# Side-chain chemistry at a nanobody interface with a NIPSNAP protein

A site that mixes aromatic rings, exposed backbone and charged groups asks a binder to bury nonpolar surface while replacing the water around polar atoms. The NIPSNAP family protein from Oscillospiraceae poses this problem where its helices, strands and an acidic loop meet. All structures and binding effects described here are computed from modelled interfaces, not measured.

Target sequence: MYELRIYHINPGKLDLVVQRFEQHTFHIFERLGIQVVDFWVDCSGDDTLYYIVKWADKAEMDEKWGLFVDDAEWKAAYADSEKDGETVHTIENHLMERLAGAPQNWA

Starting nanobody (VHH): DVQLVESGGGLVQAGGSLGLSCAASGTVSSNYKVGWYRQAPGKQREMVATSQPFLPPYYADSAKGRFTISRDNAKNTVYLQMNSLKPEDTAVYYCNYIRRRSRSDEDDYWGQGTQVTVSS

Folding the sequences together gives this model.
Amino acid sequence: MYELRIYHINPGKLDLVVQRFEQHTFHIFERLGIQVVDFWVDCSGDDTLYYIVKWADKAEMDEKWGLFVDDAEWKAAYADSEKDGETVHTIENHLMERLAGAPQNWA
Amino acid sequence: DVQLVESGGGLVQAGGSLGLSCAASGTVSSNYKVGWYRQAPGKQREMVATSQPFLPPYYADSAKGRFTISRDNAKNTVYLQMNSLKPEDTAVYYCNYIRRRSRSDEDDYWGQGTQVTVSS
């Protein structure tokens, strides 16, 4: 099972969110065993961050997001990035399955 | 086709507490960002508190430490607990539900507001 996550970021705040991911979120995901396929930023000039997470099932997803939300390093990083205003307008997510028979293009 | 109805406003003495509720009718999901905003006479509407999935609640400096946003997804209801109220908190309080569905489509629902008056 896969989850597409889309961060719609407030104008001028993309770099703050990217820095938070680079300095903290990538490491936190690794420490918690949250398996990310990859991360992207929007090419069209929209302040938007995309990433895809691989989950074994909904139970793992719910457990690991619960651990992430309660993580002390995450809370401190969020407080720092938000000190001059809210950075993320909304978060959009979609639960997905791979198409049957689709070749694996990432190794 | 989502209707939001705020309730719980009223007159309260400075230092008192008040709880606001926002009941949503229609289909909303836990993935909506919810928020409370306020507008005092002659002033622009300002954010008070927001709550969205996967992020801690965010509070305006004027609300931090005194107000608490919460939500009950089973009841489609958002709350704002306001403690240590000050005359400066006097305003019409609005709830907001927002969800970006695509790059160009966003659901953005507002209630009619509830008056909060804090007497000195």

Residues are numbered sequentially along each chain, without an antibody scheme. Every substitution is in the binder, and each mutant is compared with the template, the best design so far.

## CDR2 and its flanking loops

The first mutant combines Asn31→His in CDR1, Phe54→Asn in CDR2 and Arg103→Gly in CDR3. In the template, Asn31 grazes target Asn93, Phe54 lies against target Arg5 and Trp65, and Arg103 forms salt bridges with target Asp42 and Asp46 and a hydrogen bond to Ser44. The combination is predicted to reduce affinity. His31 meets target Asn93 more fully and Asn54 hydrogen-bonds to target Arg5, but Gly103 has no lasting partner. Losing the salt bridges and the ring may outweigh these gains.

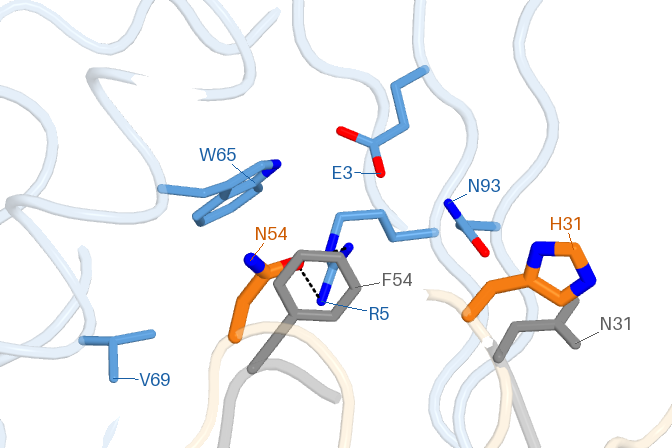
Phe54→Asn and Asn31→His near target Arg5, Trp65 and Asn93, with old side chains gray, new ones orange and target residues blue. Dashes in these pictures mark polar contacts in a single prediction; a bond that most other predictions lack is treated as absent in the text.

Leu55→Arg, Ile98→Lys and Arg100→Phe come next. Leu55 nestles among target Trp74, Tyr78, Val88 and Ile91, while in CDR3 Ile98 brushes target His89 and Thr90 and Arg100 rests on target His8. These substitutions seem to hurt predicted binding severely. No reliable pose emerges, plausibly because a charge is costly to bury in the hydrophobic pocket around position 55.

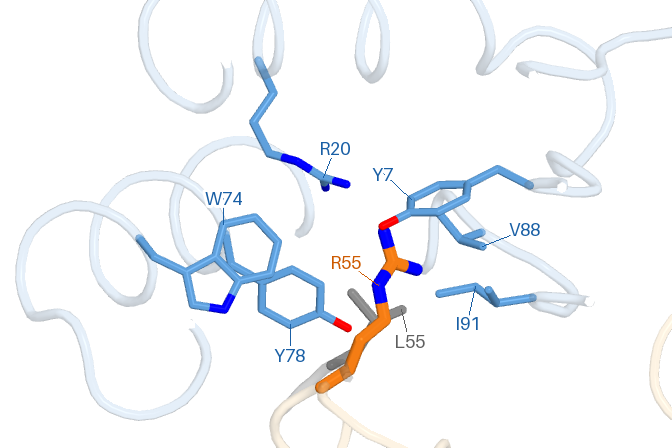
Leu55→Arg, overlaid on the template pose, among target Trp74, Tyr78, Val88 and Ile91.

Phe54→Leu and Arg100→Ile accompany Pro56→Arg and Tyr58→Phe. Pro56 lies against target Trp74 and Tyr78, and Tyr58 covers target Glu82, Gly85 and Glu86. With these substitutions, computed affinity falls. Phe58 keeps the same neighbours, but Leu54 and Ile100 make only glancing contact, and Arg56 leaves target Trp74 and approaches Lys75. Charge repulsion and looser packing may both contribute.

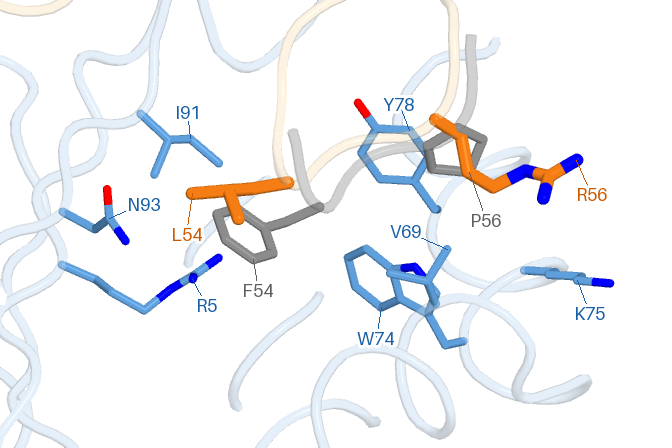
Phe54→Leu and Pro56→Arg with target Arg5, Trp74, Lys75 and Tyr78.

## The acidic loop and the neighbouring helix

Thr50→Tyr replaces a CDR2 residue that hydrogen-bonds to target Glu86, and Pro56→Asp replaces the proline lying against the helix's aromatic rings. In silico, the pair should lower affinity sharply. The binder cannot be placed with confidence; tyrosine may be too bulky here, and aspartate poorly suited to aromatic neighbours.

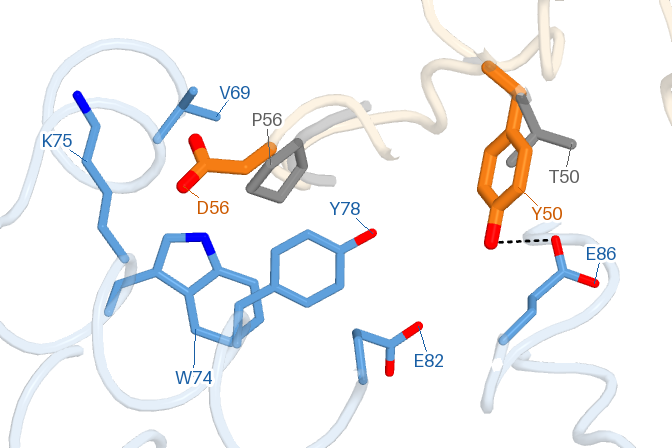
Pro56→Asp and Thr50→Tyr with target Trp74, Tyr78 and Glu86.

Another mutant joins Lys33→Arg to Pro56→Tyr, Ile98→Arg and Arg103→Tyr. Lys33, in CDR1, forms a salt bridge with target Glu86, hydrogen-bonds to the target's His89 backbone and touches Thr90 beside it. Compared with the template, the set is predicted to reduce affinity greatly. Larger side chains might crowd the interface, but there is no dependable pose to explain the loss.

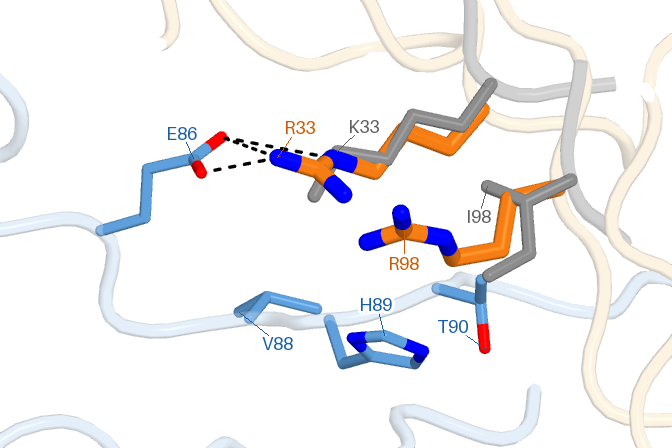
Lys33→Arg and Ile98→Arg near target Glu86, His89 and Thr90.

Thr50→Lys, Pro56→Val and Arg103→Glu alter the partners of the target's Glu86, aromatic helix and aspartate pair, respectively. In the model, they seem to hurt binding badly. The pose is uncertain, although Glu103 would be expected to repel the aspartates, and lysine may not fit where threonine does.

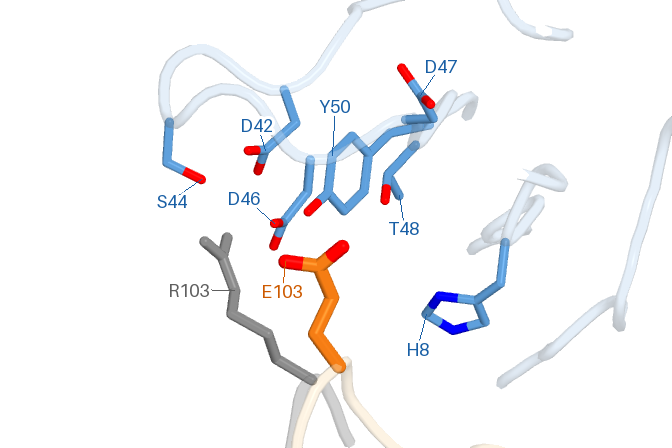
Arg103→Glu, overlaid on the template pose, near target Asp42, Ser44 and Asp46.

Thr50→Tyr and Pro56→Val then appear together, changing the contacts with target Glu86, Trp74 and Tyr78. Predicted affinity falls steeply, again without a settled pose. New charge is therefore unnecessary for a large loss, and shape at one or both positions is the likelier difficulty.

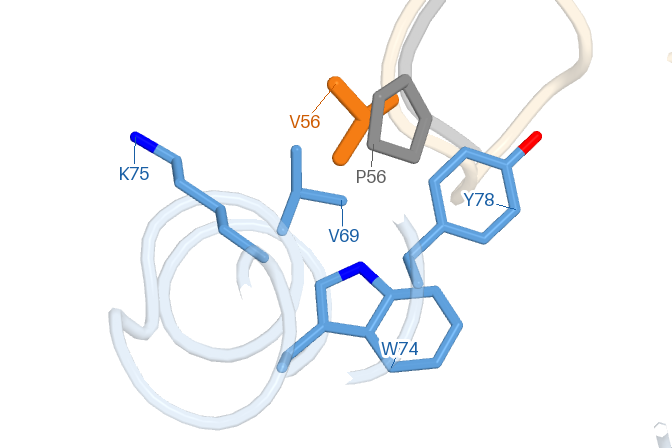
Pro56→Val beside target Trp74, Lys75 and Tyr78.

Thr50→Ser, Pro56→Ile and Arg103→Tyr revisit those contacts along with the salt bridges to the target's aspartates. By computation, they should lower affinity. Ser50 preserves the hydrogen bond to target Glu86, which binder Met47 now also touches. Ile56, however, retains only target Tyr78, and Tyr103 offers just a hydrogen bond to target Asp46. The surviving pose suggests that a small hydroxyl residue suits position 50 better than tyrosine or lysine.

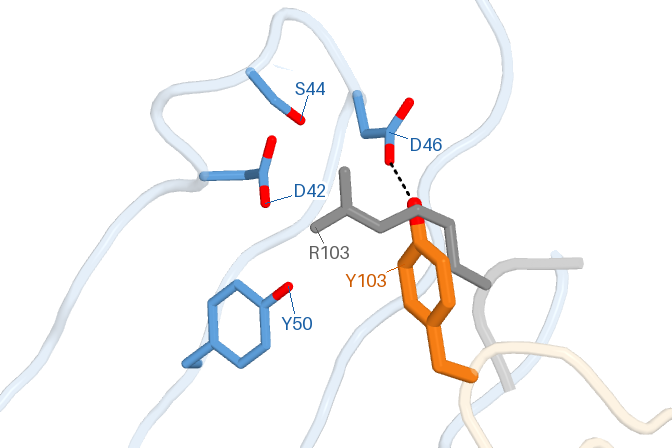
Arg103→Tyr near target Asp42, Ser44 and Asp46.

## The strands and the aromatic pocket

Ile98→Pro, Ser102→Leu and Arg103→Ser all lie in CDR3. Ile98 skims target His89 and Thr90, Ser102 scarcely reaches target Glu92, and Arg103 pairs with the aspartates. The mutant is predicted to roughly preserve affinity and is not carried forward. Ser103 has no steady partner, but Pro98 meets target His89, Leu102 lies against target Asn10, Pro11 and His89, and binder Arg99 and Arg100 gain backbone hydrogen bonds. These contacts may compensate for the missing salt bridges.

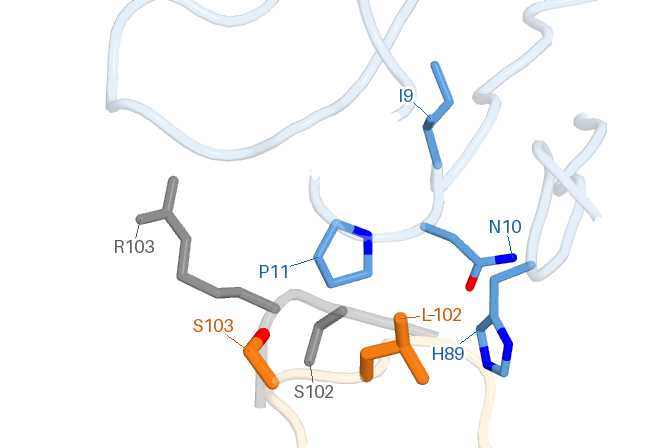
Ser102→Leu and Arg103→Ser with target Asn10, Pro11 and His89, the old binder overlaid on the new pose.

Pro53→Leu, Arg100→Glu, Arg101→Tyr and Arg103→Tyr replace a CDR2 proline grazing target Ile91 and the arginines near target His8, Glu92 and the aspartates. Together they seem to hurt modelled binding severely, leaving no trustworthy pose. Removing so much positive charge beside acidic target residues is one possible cause.

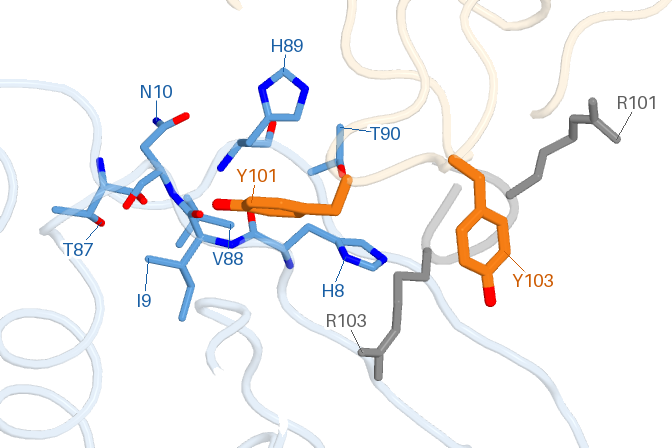
Arg103→Tyr and Arg101→Tyr, overlaid on the template pose, with target His8, Asn10 and His89.

Leu55→Phe changes the occupant of the hydrophobic pocket, alongside Arg99→Val, at a position without stable target contact, and Arg103→Ser, at the salt bridges. Predicted affinity rises, and this mutant becomes the template. Phe55 keeps all of leucine's neighbours and also reaches target Tyr7, while Val99 remains unengaged. New hydrogen bonds join binder Asn31 and Arg100 to target Asn93 and Thr90, and backbone bonds link binder Phe54 and Ser103 to target Trp74 and Glu92, respectively. Fuller occupation of the pocket is an attractive explanation, though its contribution is not isolated.

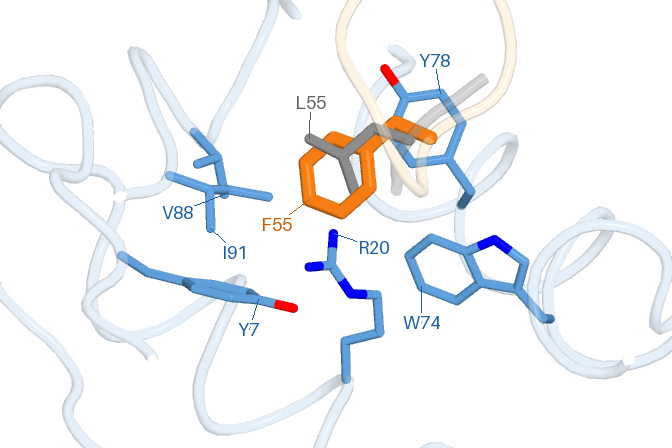
Leu55→Phe among target Tyr7, Trp74, Tyr78, Val88 and Ile91.

## The surface around target Arg5 and Trp65

Phe54→Leu, Arg100→Lys and Ser103→Ile are applied to this template, in which Phe54 contacts target Arg5, Trp65 and Trp74, Arg100 engages target His8 and Thr90, and Ser103 bonds to target Glu92. In silico, they should not appreciably alter affinity, and the template stands. Leu54 exchanges target Arg5 for Val69, Lys100 moves to target Glu92, and Ile103 finds target Ile6. Added packing may balance the lost hydrogen bonds.

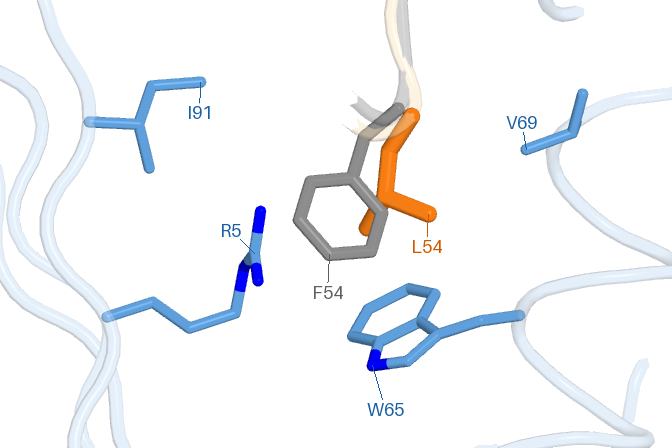
Phe54→Leu near target Arg5, Trp65 and Val69.

Phe54→Leu returns with Ile98→Val, which shortens a side chain in marginal contact with target His89 and Thr90. The pair is predicted to enhance affinity, and both substitutions enter the template. Leu54 retains target Trp65 and the backbone bond to Trp74, Val98 settles against target Thr90, and binder Gln52 gains packing with target Ile91, although Arg100 loses its hydrogen bond. Smaller side chains may let the binder sit closer to the strand, but neither can be credited alone.

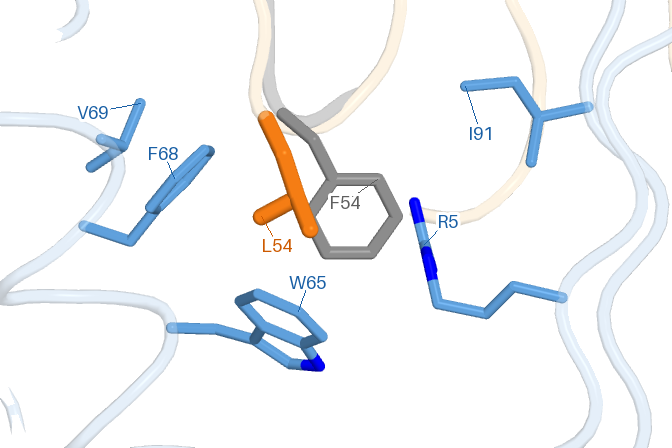
Phe54→Leu with target Trp65, Phe68, Val69 and Ile91.

Leu54→Arg, Phe55→Leu and Tyr58→Leu change the residues facing the target's Trp65, pocket and acidic loop. They seem to hurt computed binding greatly. Although Arg54 gains a salt bridge with target Asp62, Leu55 misses target Tyr7 and Val88, Leu58 misses target Gly85, and Thr50 no longer bonds to target Glu86. The new ion pair apparently cannot replace what the aromatic rings provide.

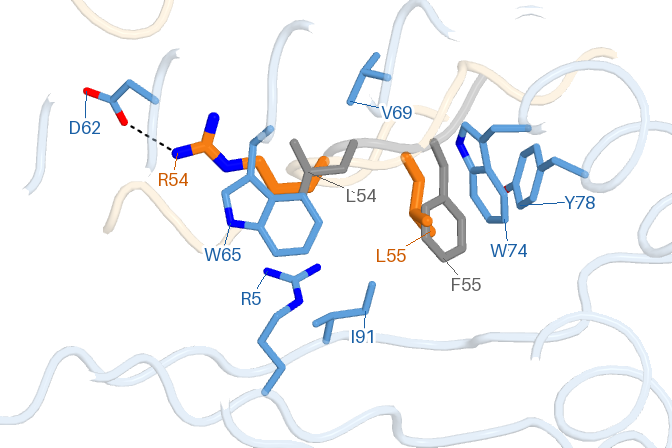
Phe55→Leu and Leu54→Arg with target Asp62, Trp65, Trp74 and Tyr78.

Asn31→Ser shortens the hydrogen-bond partner of target Asn93, while Leu54→Asn makes the residue against target Trp65 polar. With this pair, modelled affinity falls. Ser31 keeps its bond and Asn54 adds one to target Arg5, while binder Gln52 trades packing against target Ile91 for a bond to its backbone. The new bonds may not repay the cost of stripping water from polar groups.

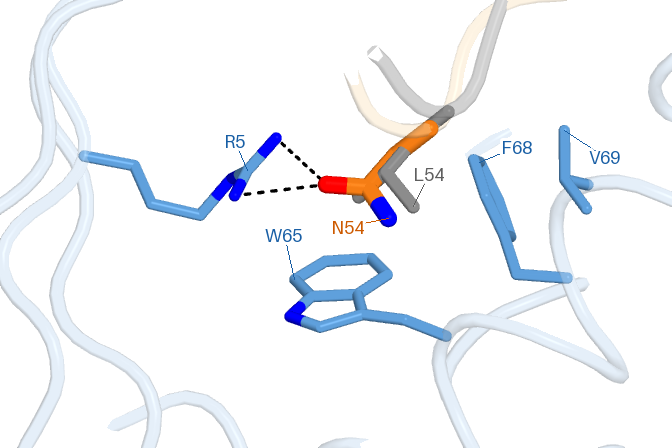
Leu54→Asn near target Arg5 and Trp65.

Asn31→Ser and Leu54→Asn are next joined by Pro53→Ile and Val98→Arg. Pro53 only brushes target Ile91, and Val98 rests on target Thr90. In silico, these four should raise affinity, and all pass into the template. Ile53 packs against target Ile91, Arg98 spans target His89 and Thr90, and Asn54 bonds to target Arg5, while Ser31 makes little contact. Binder Lys33 and Arg100 gain backbone bonds with target Val88 and His8, respectively. Comparison with the preceding mutant assigns the recovery to Ile53 and Arg98 as a pair, probably through better coverage of the strand.

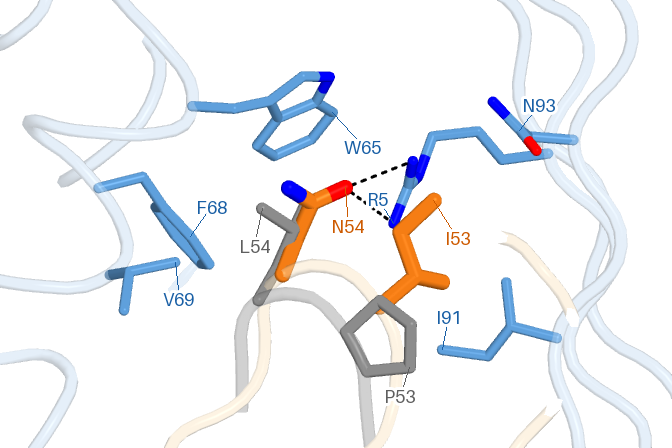
Leu54→Asn and Pro53→Ile with target Arg5, Trp65 and Ile91.

## The strand edge and the acidic rim

Thr50→Ser, Gln52→Phe, Ile53→Thr and Tyr58→Ile all fall in CDR2. Thr50 bonds to target Glu86, Gln52 bonds to the target's His89 backbone, and both Gln52 and Ile53 lie against target Ile91. Tyr58 covers target Tyr78, Glu82, Gly85 and Glu86 and bonds to the Glu82 backbone. The mutant is predicted to reduce affinity drastically. No credible pose results, perhaps because phenylalanine cannot supply glutamine's hydrogen bond and the smaller residues give up packing.

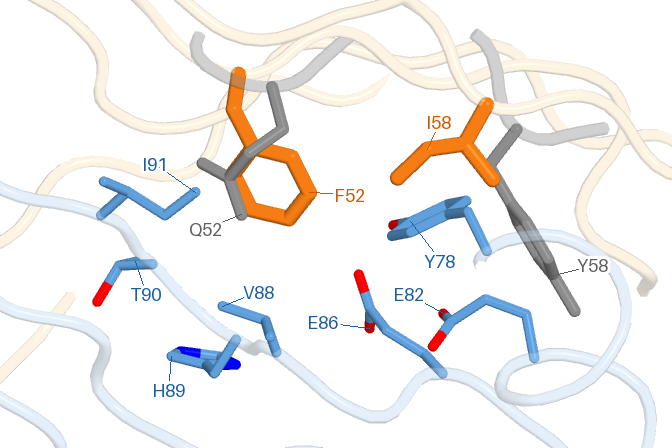
Gln52→Phe and Tyr58→Ile with target Glu82, Glu86, His89 and Ile91.

Tyr58→Arg replaces the same ring, together with Arg100→His and Arg101→Tyr. Arg100 now hydrogen-bonds to target His8, His89 and Thr90, and Arg101 leans on target Glu92. These substitutions seem to hurt predicted binding severely. Arg58 forms a salt bridge with target Glu82 and Tyr101 reaches target His8, but His100 only skims the strand and Thr50 loses target Glu86. A matching charge again appears insufficient to offset lost packing and hydrogen bonds.

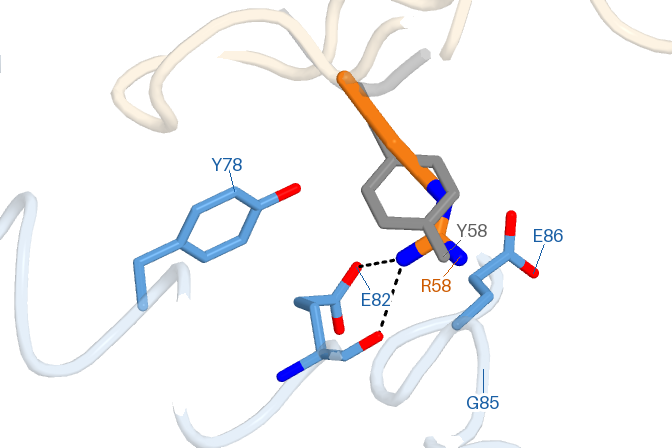
Tyr58→Arg beside target Tyr78, Glu82, Gly85 and Glu86.

## The interface as a whole

The best design, predicted to bind far better than the starting nanobody and modelled with a confident interface, carries Asn31→Ser, Pro53→Ile, Phe54→Asn, Leu55→Phe, Ile98→Arg, Arg99→Val and Arg103→Ser.

Its sequence: DVQLVESGGGLVQAGGSLGLSCAASGTVSSSYKVGWYRQAPGKQREMVATSQINFPPYYADSAKGRFTISRDNAKNTVYLQMNSLKPEDTAVYYCNYRVRRSSSDEDDYWGQGTQVTVSS

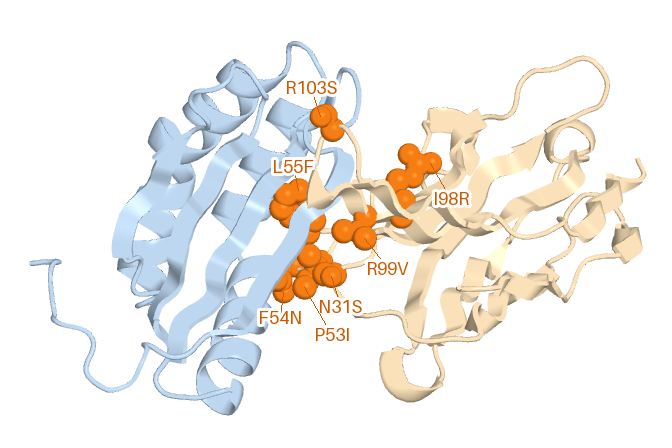
The final complex, with the target pale blue, the binder pale orange and side chains that differ from the start as orange spheres.

The predictions favor a nonpolar core in CDR2: isoleucine at 53 against target Ile91, phenylalanine at 55 in the pocket, and proline at 56 against target Trp74 and Tyr78. At the acidic loop, they favor Lys33 and a small hydroxyl residue at 50 to hold target Glu86, with an aromatic ring at 58. Along the strands, binder Gln52 and Arg100 supply hydrogen bonds, supported by Glu106 and by packing from Arg98 and Arg101. Binder positions 54 and 103 depend more on context: leucine and asparagine at 54 each appear in an improved design, and the salt bridges at 103 can be given up when other contacts form.

Because the substitutions come in groups, these preferences remain inferences. The predictions argue against charge at 55 or 56, bulk at 50, stripping CDR3 of several arginines at once, and trading the aromatic packing at 55 and 58 for a new salt bridge.